Biochemist: The target is the SpoOB alpha-helical domain-containing protein from Planococcaceae, possibly one domain of a longer chain. Its sequence: MKDKLTVAEALQHARHDFLNKLQLIKINADLGKTDRISGLIEEFAELAKVQSCLVRLGLPVTEEWLLTAGWRFPEFLVNVECSGDRAPQELDQQFTDFLEALLIGITETCDMETETVCTVRLGAEQSLFKITVLLNGHLPALPSYPEDVLTVEQQQAEQDTIITVTAKLEG
The binder is a 75-residue minibinder. Its starting sequence: SEALRAIRRVSYIEESVLRALLRALKNGDYRSLERILSYVFKPLGDDGDYDFYYYDRIAAFLDRVMDDADDDDDQ

A model of the two together, with the target as the first chain:
Amino acid sequence: MKDKLTVAEALQHARHDFLNKLQLIKINADLGKTDRISGLIEEFAELAKVQSCLVRLGLPVTEEWLLTAGWRFPEFLVNVECSGDRAPQELDQQFTDFLEALLIGITETCDMETETVCTVRLGAEQSLFKITVLLNGHLPALPSYPEDVLTVEQQQAEQDTIITVTAKLEG
Amino acid sequence: SEALRAIRRVSYIEESVLRALLRALKNGDYRSLERILSYVFKPLGDDGDYDFYYYDRIAAFLDRVMDDADDDDDQ
């Protein structure tokens, strides 16, 4: 993993992000905007549920990658969405390698955008596990990743790119 | 990893703060809301070199707030 973070560095980033959220809540509390405060807290609490879901999937390498990606790739605003409780845990490293290669490839081939929103959705449907990466903006050609166990598809929507990684759920 | 375990614990503490704020707001308990916000922004002293110390302090504070809520049935 490029630019590996120490525990201390990760916690500094986490505290900074947390205090920013709390500052927004405090500003609205000082202005007496009670409905706005409630909406902000509910929004932040929904994002916290993602952590619990990632633990249930049992993909610790991918989980750590996702939770630190926004700090290691400041070009991206990384959002994570998670559902279900099953994943092909033996593919943890392959998922991580794919995600890392994807973001590195984008940063090396795209023009200077100040920030790209990257939404990563993980979940199982029946006998398949899917990771969907939604990117706003123009995406270059997919990097060639020689993984026979992963099926990778790319779809171009109007202003967004959707990359879907699919793997079988086998015991 | 050690980093993942630390991040998981920190995320739990952060969620607990948000839940305490939401509970205070839903109960109309603006005194608790202000108390929690004031505490989380309290500056670190000379011992603030580790952000984990910050989170340990927050966790201890939340334990006190929970105890006060249990004892404050009539307020």
How does this design sit on the target?

Structural biologist: Three binder helices share the work. Helix 1 does most of it: L4 and R8 meet the target around P60, E63 and E64, I7 packs on A10 and L67, V17 and L18 on F18 and F44, and L22 and L25 on I37, S38 and I41. On helix 2, L37, V40 and F41 cover target L19, L22, Q23, I25 and K26. On helix 3, D51 forms a salt bridge with target R15, and Y55 hydrogen-bonds to the backbone of A14 and R15. All of this, including every effect on binding we discuss, is computed from modeled structures; nobody has tested it at the bench.

Biochemist: Take R8K+L37P first. What happens?

Structural biologist: This variant is expected to be a much weaker binder, so the parent stays as it is. In the parent, R8 packs on target V55 and pairs with E63, while L37 packs on target I25. The variant has no reliably modeled position on the target, so its new contacts can't be read. K8 keeps the positive charge; proline often disrupts a helix, so P37 is the likelier problem, though the pair isn't separated.

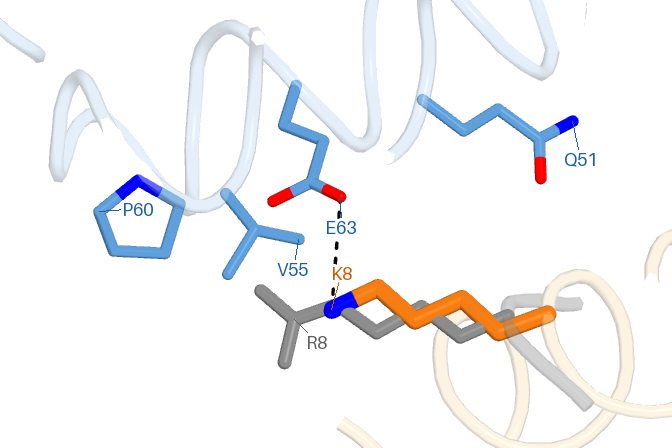
Close-up of R8K with target residues Q51, V55, P60 and E63; the old side chain is gray, the new one orange and the target's residues blue. These views use one predicted model apiece and draw its polar contacts as dashes; a bond that most other predictions lack is treated as absent in the text.

Biochemist: And E14I+L22H, both on helix 1?

Structural biologist: The pair is predicted to weaken binding by a large margin, and the parent is kept. I14 still packs on target F18, as E14 does. H22 keeps target I41 but loses E42, and binder Y54 newly reaches F18. A polar histidine probably suits greasy I41 less well than leucine, but these modest contact changes don't fully explain so large a drop.

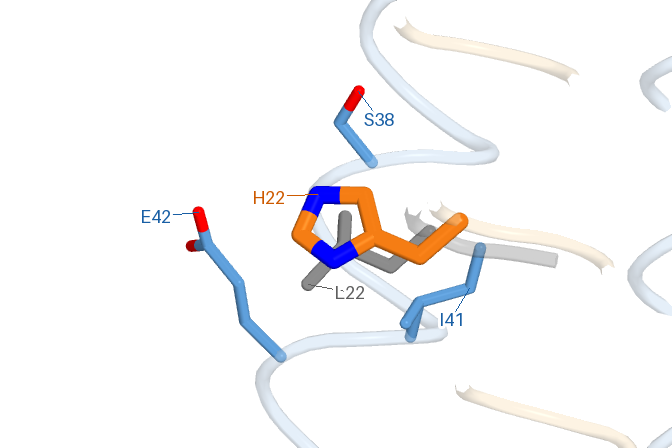
Close-up of L22H with target residues S38, I41 and E42.

Biochemist: Next is Y30L+Y55F, which removes two tyrosines.

Structural biologist: It is expected to hurt, so neither swap is carried forward. Y30 only grazes target T34, and L30 has no lasting contact. F55 still packs on target R15, but without the hydroxyl it loses the hydrogen bonds to the backbone of A14 and R15. Binder V10 also lets go of target L11. The missing hydrogen bonds may contribute, but this pair can't show how much.

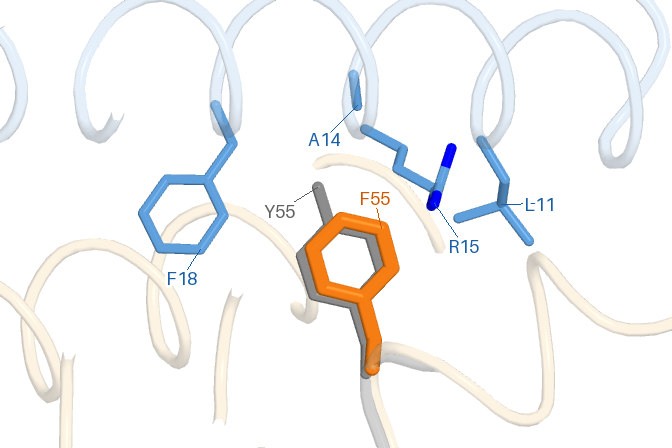
Close-up of Y55F with target residues L11, A14, R15 and F18.

Biochemist: What about L21M+L37Y?

Structural biologist: Computed to be strongly unfavorable; the parent is unchanged. L21 lightly touches target L22, I25 and I41, and M21 keeps only L22 and I41. Y37 trades target I25 for K26, while binder F41 loses its own packing on K26. Both swaps give up contact with I25, so lost hydrophobic cover there is a plausible reason.

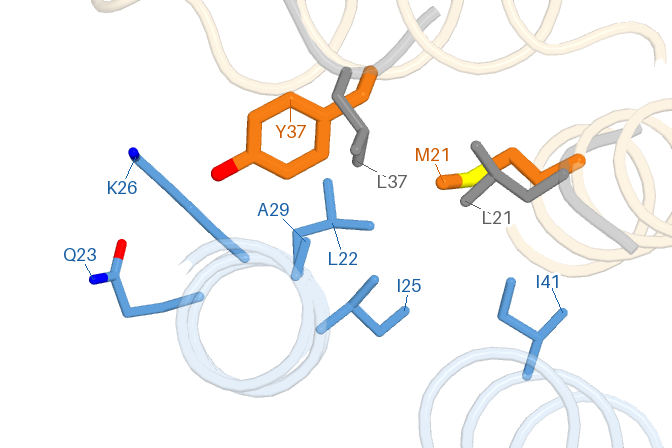
Close-up of L37Y and L21M with target residues L22, Q23, I25, K26, A29 and I41.

Biochemist: Now I7V+E15K, again on helix 1.

Structural biologist: This variant is expected to be a weaker binder, and it is set aside. V7 still packs on target L67 and picks up W71, but loses A10. K15 stays on target A48, as E15 does, and binder R8 loses V55. Valine is smaller than isoleucine, so it may fill this hydrophobic spot less well; the part played by K15 is unknown.

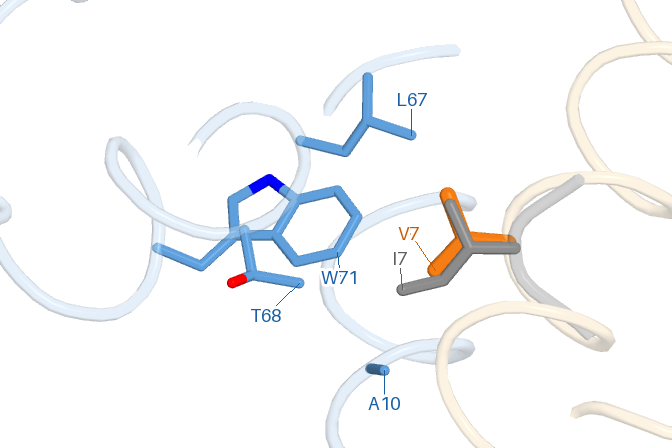
Close-up of I7V with target residues A10, L67, T68 and W71.

Biochemist: How does A3I+S16R do?

Structural biologist: It is predicted to strengthen binding, so both swaps are carried forward and I3 and R16 join the parent. A3 barely meets target V7 and E64; I3 packs on both, plus L5 and T6. Binder I7 shifts from target A10 to W71. Neither S16 nor R16 has a steady target contact, so the larger hydrophobic side chain at position 3 is the likelier source of the gain, though no variant isolates it.

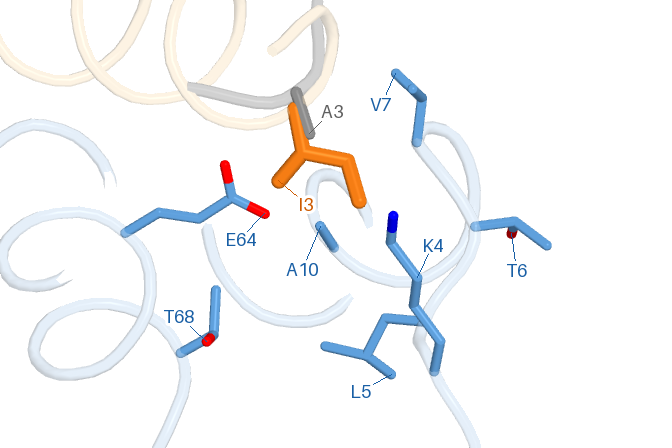
Close-up of A3I with target residues K4, L5, T6, V7, A10, E64 and T68.

Biochemist: From that parent, try I3R+F41Q.

Structural biologist: Binding is predicted to stay about the same, and the parent keeps I3 and F41. R3 forms a salt bridge with target E64, hydrogen-bonds to the backbone of L5, and packs on L5, V7 and A10. Q41 holds only target L22, where F41 also covers L19, Q23 and K26. The new charge pairing may offset the lost aromatic packing.

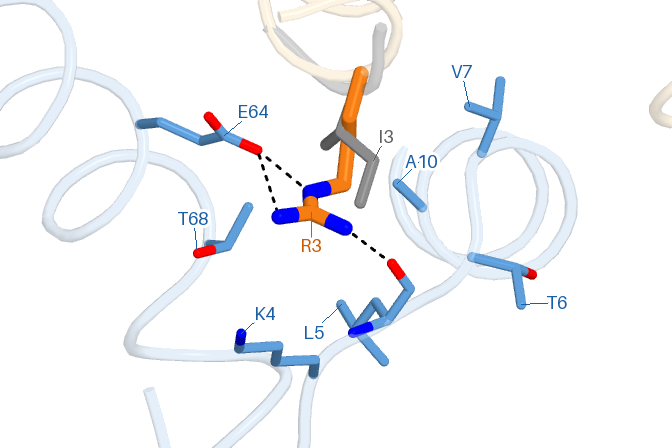
Close-up of I3R with target residues K4, L5, T6, V7, A10, E64 and T68.

Biochemist: And E2L+L22F?

Structural biologist: No real change in affinity is expected, so the parent stands. E2 packs on target V7, while L2 only brushes it. F22 stays on target I41 but drops E42, and binder L37 gains K26. Phenylalanine, like leucine, is hydrophobic, which probably helps it keep its place against I41.

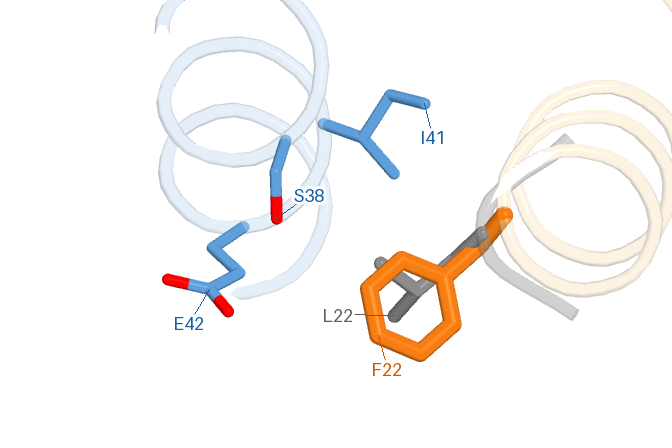
Close-up of L22F with target residues S38, I41 and E42.

Biochemist: Consider E15S+L44P.

Structural biologist: The computed effect is neutral, and neither swap is kept. S15, a shorter side chain, hardly reaches target A48, where E15 packs. Position 44 grazes target R15 with either residue. Elsewhere, Y55 regains a hydrogen bond to the backbone of target A14 and D51 loses L11. The contacts lost are small, which fits the flat result.

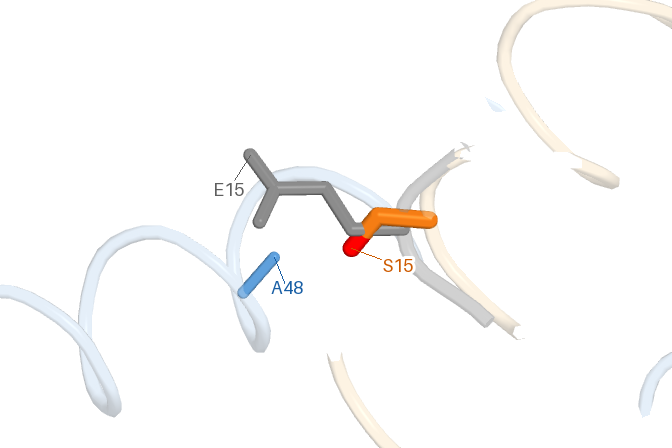
Close-up of E15S with target residue A48.

Biochemist: L25E+Y30F puts a charge where there was a leucine. What then?

Structural biologist: It is predicted to bind about as well as the parent, which is retained. E25 still packs on target I37 and S38 and adds a hydrogen bond to S38. F30 now packs on target T34, which Y30 only skims, and L37 gains K26. Against that, binder F52 loses target V7 and L11. Gains and losses may simply balance.

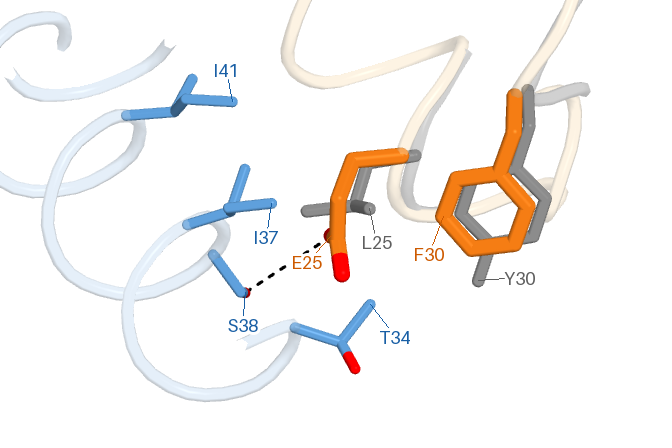
Close-up of L25E and Y30F with target residues T34, I37, S38 and I41.

Biochemist: Y55F comes up again, this time as F52L+Y55F.

Structural biologist: Here affinity is expected to hold level, and the parent remains. L52 packs on target A8 instead of V7 and L11. F55 loses the hydrogen bond to the backbone of R15 but packs on A14, R15 and F18. L37 gains K26, while V10 and D51 lose L11 and E15 loses A48. The added hydrophobic packing by F55 may compensate for the lost hydrogen bond, so that bond doesn't look indispensable.

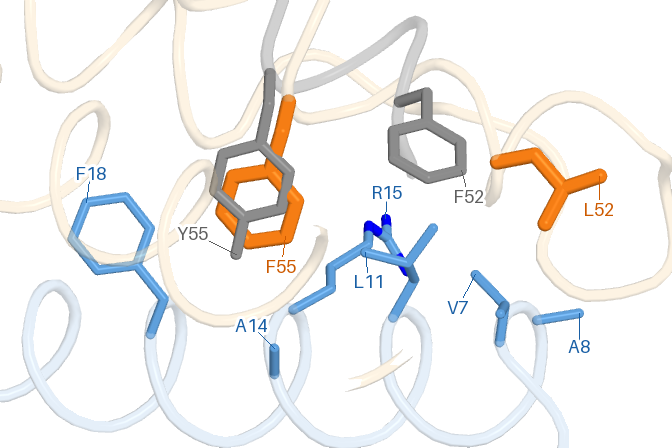
Close-up of Y55F and F52L with target residues V7, A8, L11, A14, R15 and F18.

Biochemist: What does E2P+E14D do?

Structural biologist: It is expected to reduce affinity greatly, so the parent keeps both glutamates. They pack on target V7 and F18 respectively. The variant has no dependable modeled placement, so no new contacts explain the drop. D14 keeps the charge on a shorter side chain, and P2 may disturb the start of helix 1; which matters more is unresolved.

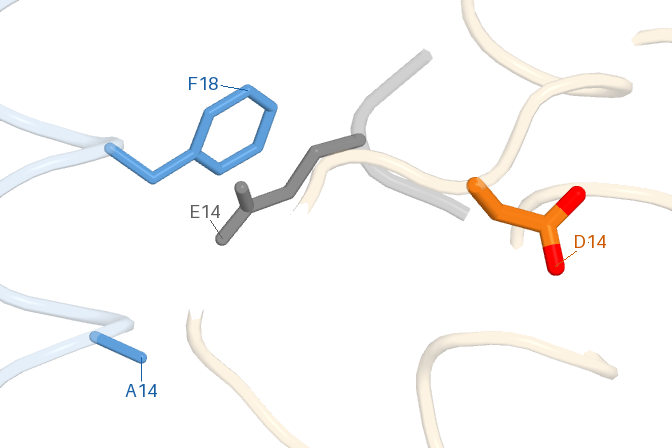
Close-up of E14D, the variant laid onto the earlier design's pose, with target residues A14 and F18.

Biochemist: Then E2D+L4R?

Structural biologist: Predicted binding is essentially unchanged, and the swaps are not adopted. D2 only touches target V7 in passing. R4 keeps packing on target P60 and E63, loses E64, and gains a salt bridge with E63. That opposite-charge pairing probably makes up for the leucine's lost packing.

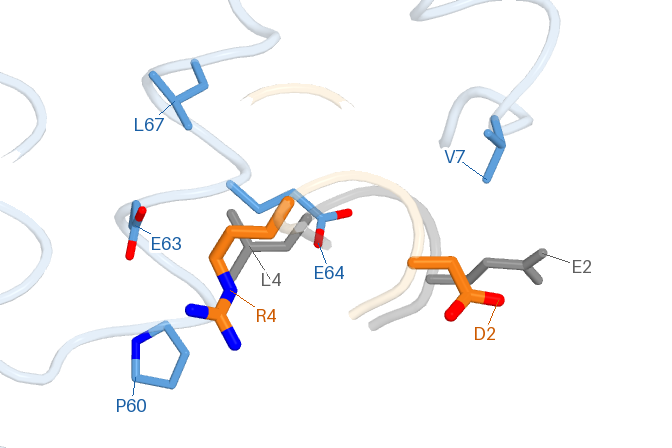
Close-up of L4R and E2D with target residues V7, P60, E63, E64 and L67.

Biochemist: The same position takes a histidine in L4H+L44I.

Structural biologist: This one is also computed to be neutral, leaving the parent in place. H4 hydrogen-bonds to target E63 and packs on E63 and E64, but gives up P60. I44 grazes R15 just as L44 does. Nearby, I3 loses E64 and I7 loses L67. The new polar contact may offset those losses.

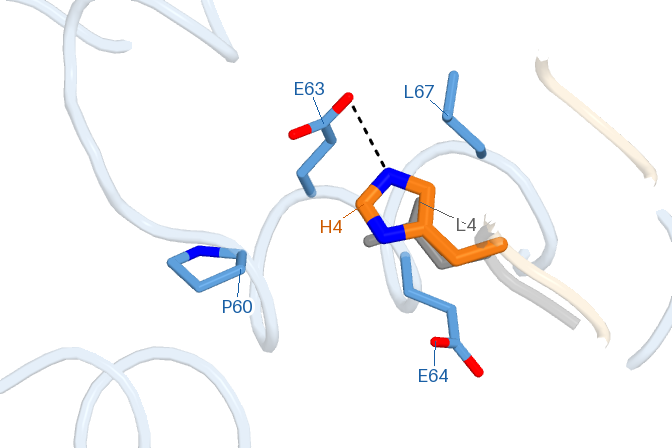
Close-up of L4H with target residues P60, E63, E64 and L67.

Biochemist: Now I7L+L21I, which reshuffles two hydrophobic residues.

Structural biologist: It is computed to be favorable, so L7 and I21 enter the parent alongside I3 and R16. L7 packs on target L67 and W71, just as I7 does. I21 packs firmly on target I25 and I41, which L21 only grazes. L18 adds F18, L22 adds S38, and D51 hydrogen-bonds to Q12, while V10 and D51 lose L11 and L25 loses S38. Better hydrophobic contact at position 21 is a reasonable explanation, but the two swaps aren't separated.

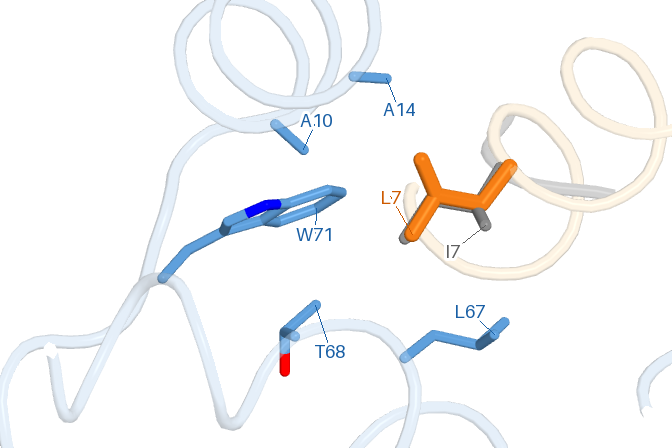
Close-up of I7L with target residues A10, A14, L67, T68 and W71.

Biochemist: Which design stands best overall, and what is its sequence?

Structural biologist: The best is this latest parent, carrying A3I+I7L+S16R+L21I, and it is expected to be a stronger binder than the starting design. Its sequence: SEILRALRRVSYIEERVLRAILRALKNGDYRSLERILSYVFKPLGDDGDYDFYYYDRIAAFLDRVMDDADDDDDQ

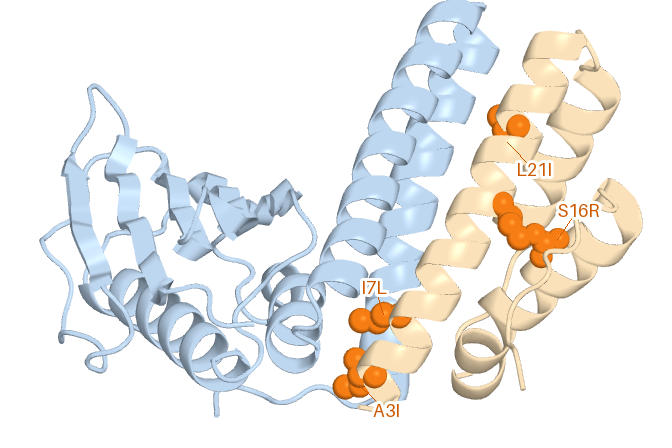
The whole final complex, with the target pale blue, the binder pale orange and the side chains that differ from the start shown as orange spheres.

Biochemist: So what does this target want from a binder?

Structural biologist: The predictions favor a helix 1 with a hydrophobic face. Isoleucine at position 3 covers target L5, T6 and V7, and arginine is tolerated there alongside F41Q. Position 7 favors a full-sized leucine or isoleucine against target L67 and W71; valine appears only in a weaker variant. Position 21 favors isoleucine against I25 and I41, and position 22 accepts leucine or phenylalanine, whereas histidine appears in a much weaker pair.

Near the acidic target pair E63 and E64, R8 supplies a matching charge, and position 4 tolerates leucine, arginine or histidine. On helix 3, D51 pairs with target R15. Position 55 favors an aromatic residue: tyrosine is the safer choice, since phenylalanine is neutral in one pair and weaker in another.

On helix 2, L37 and F41 supply hydrophobic cover near I25 and L22, though F41Q is tolerated alongside I3R. The predictions advise against proline at positions 2 and 37, and suggest leaving E14 alone, since both pairs that change it fare far worse. Those warnings stay provisional, because every swap here was tried with a partner.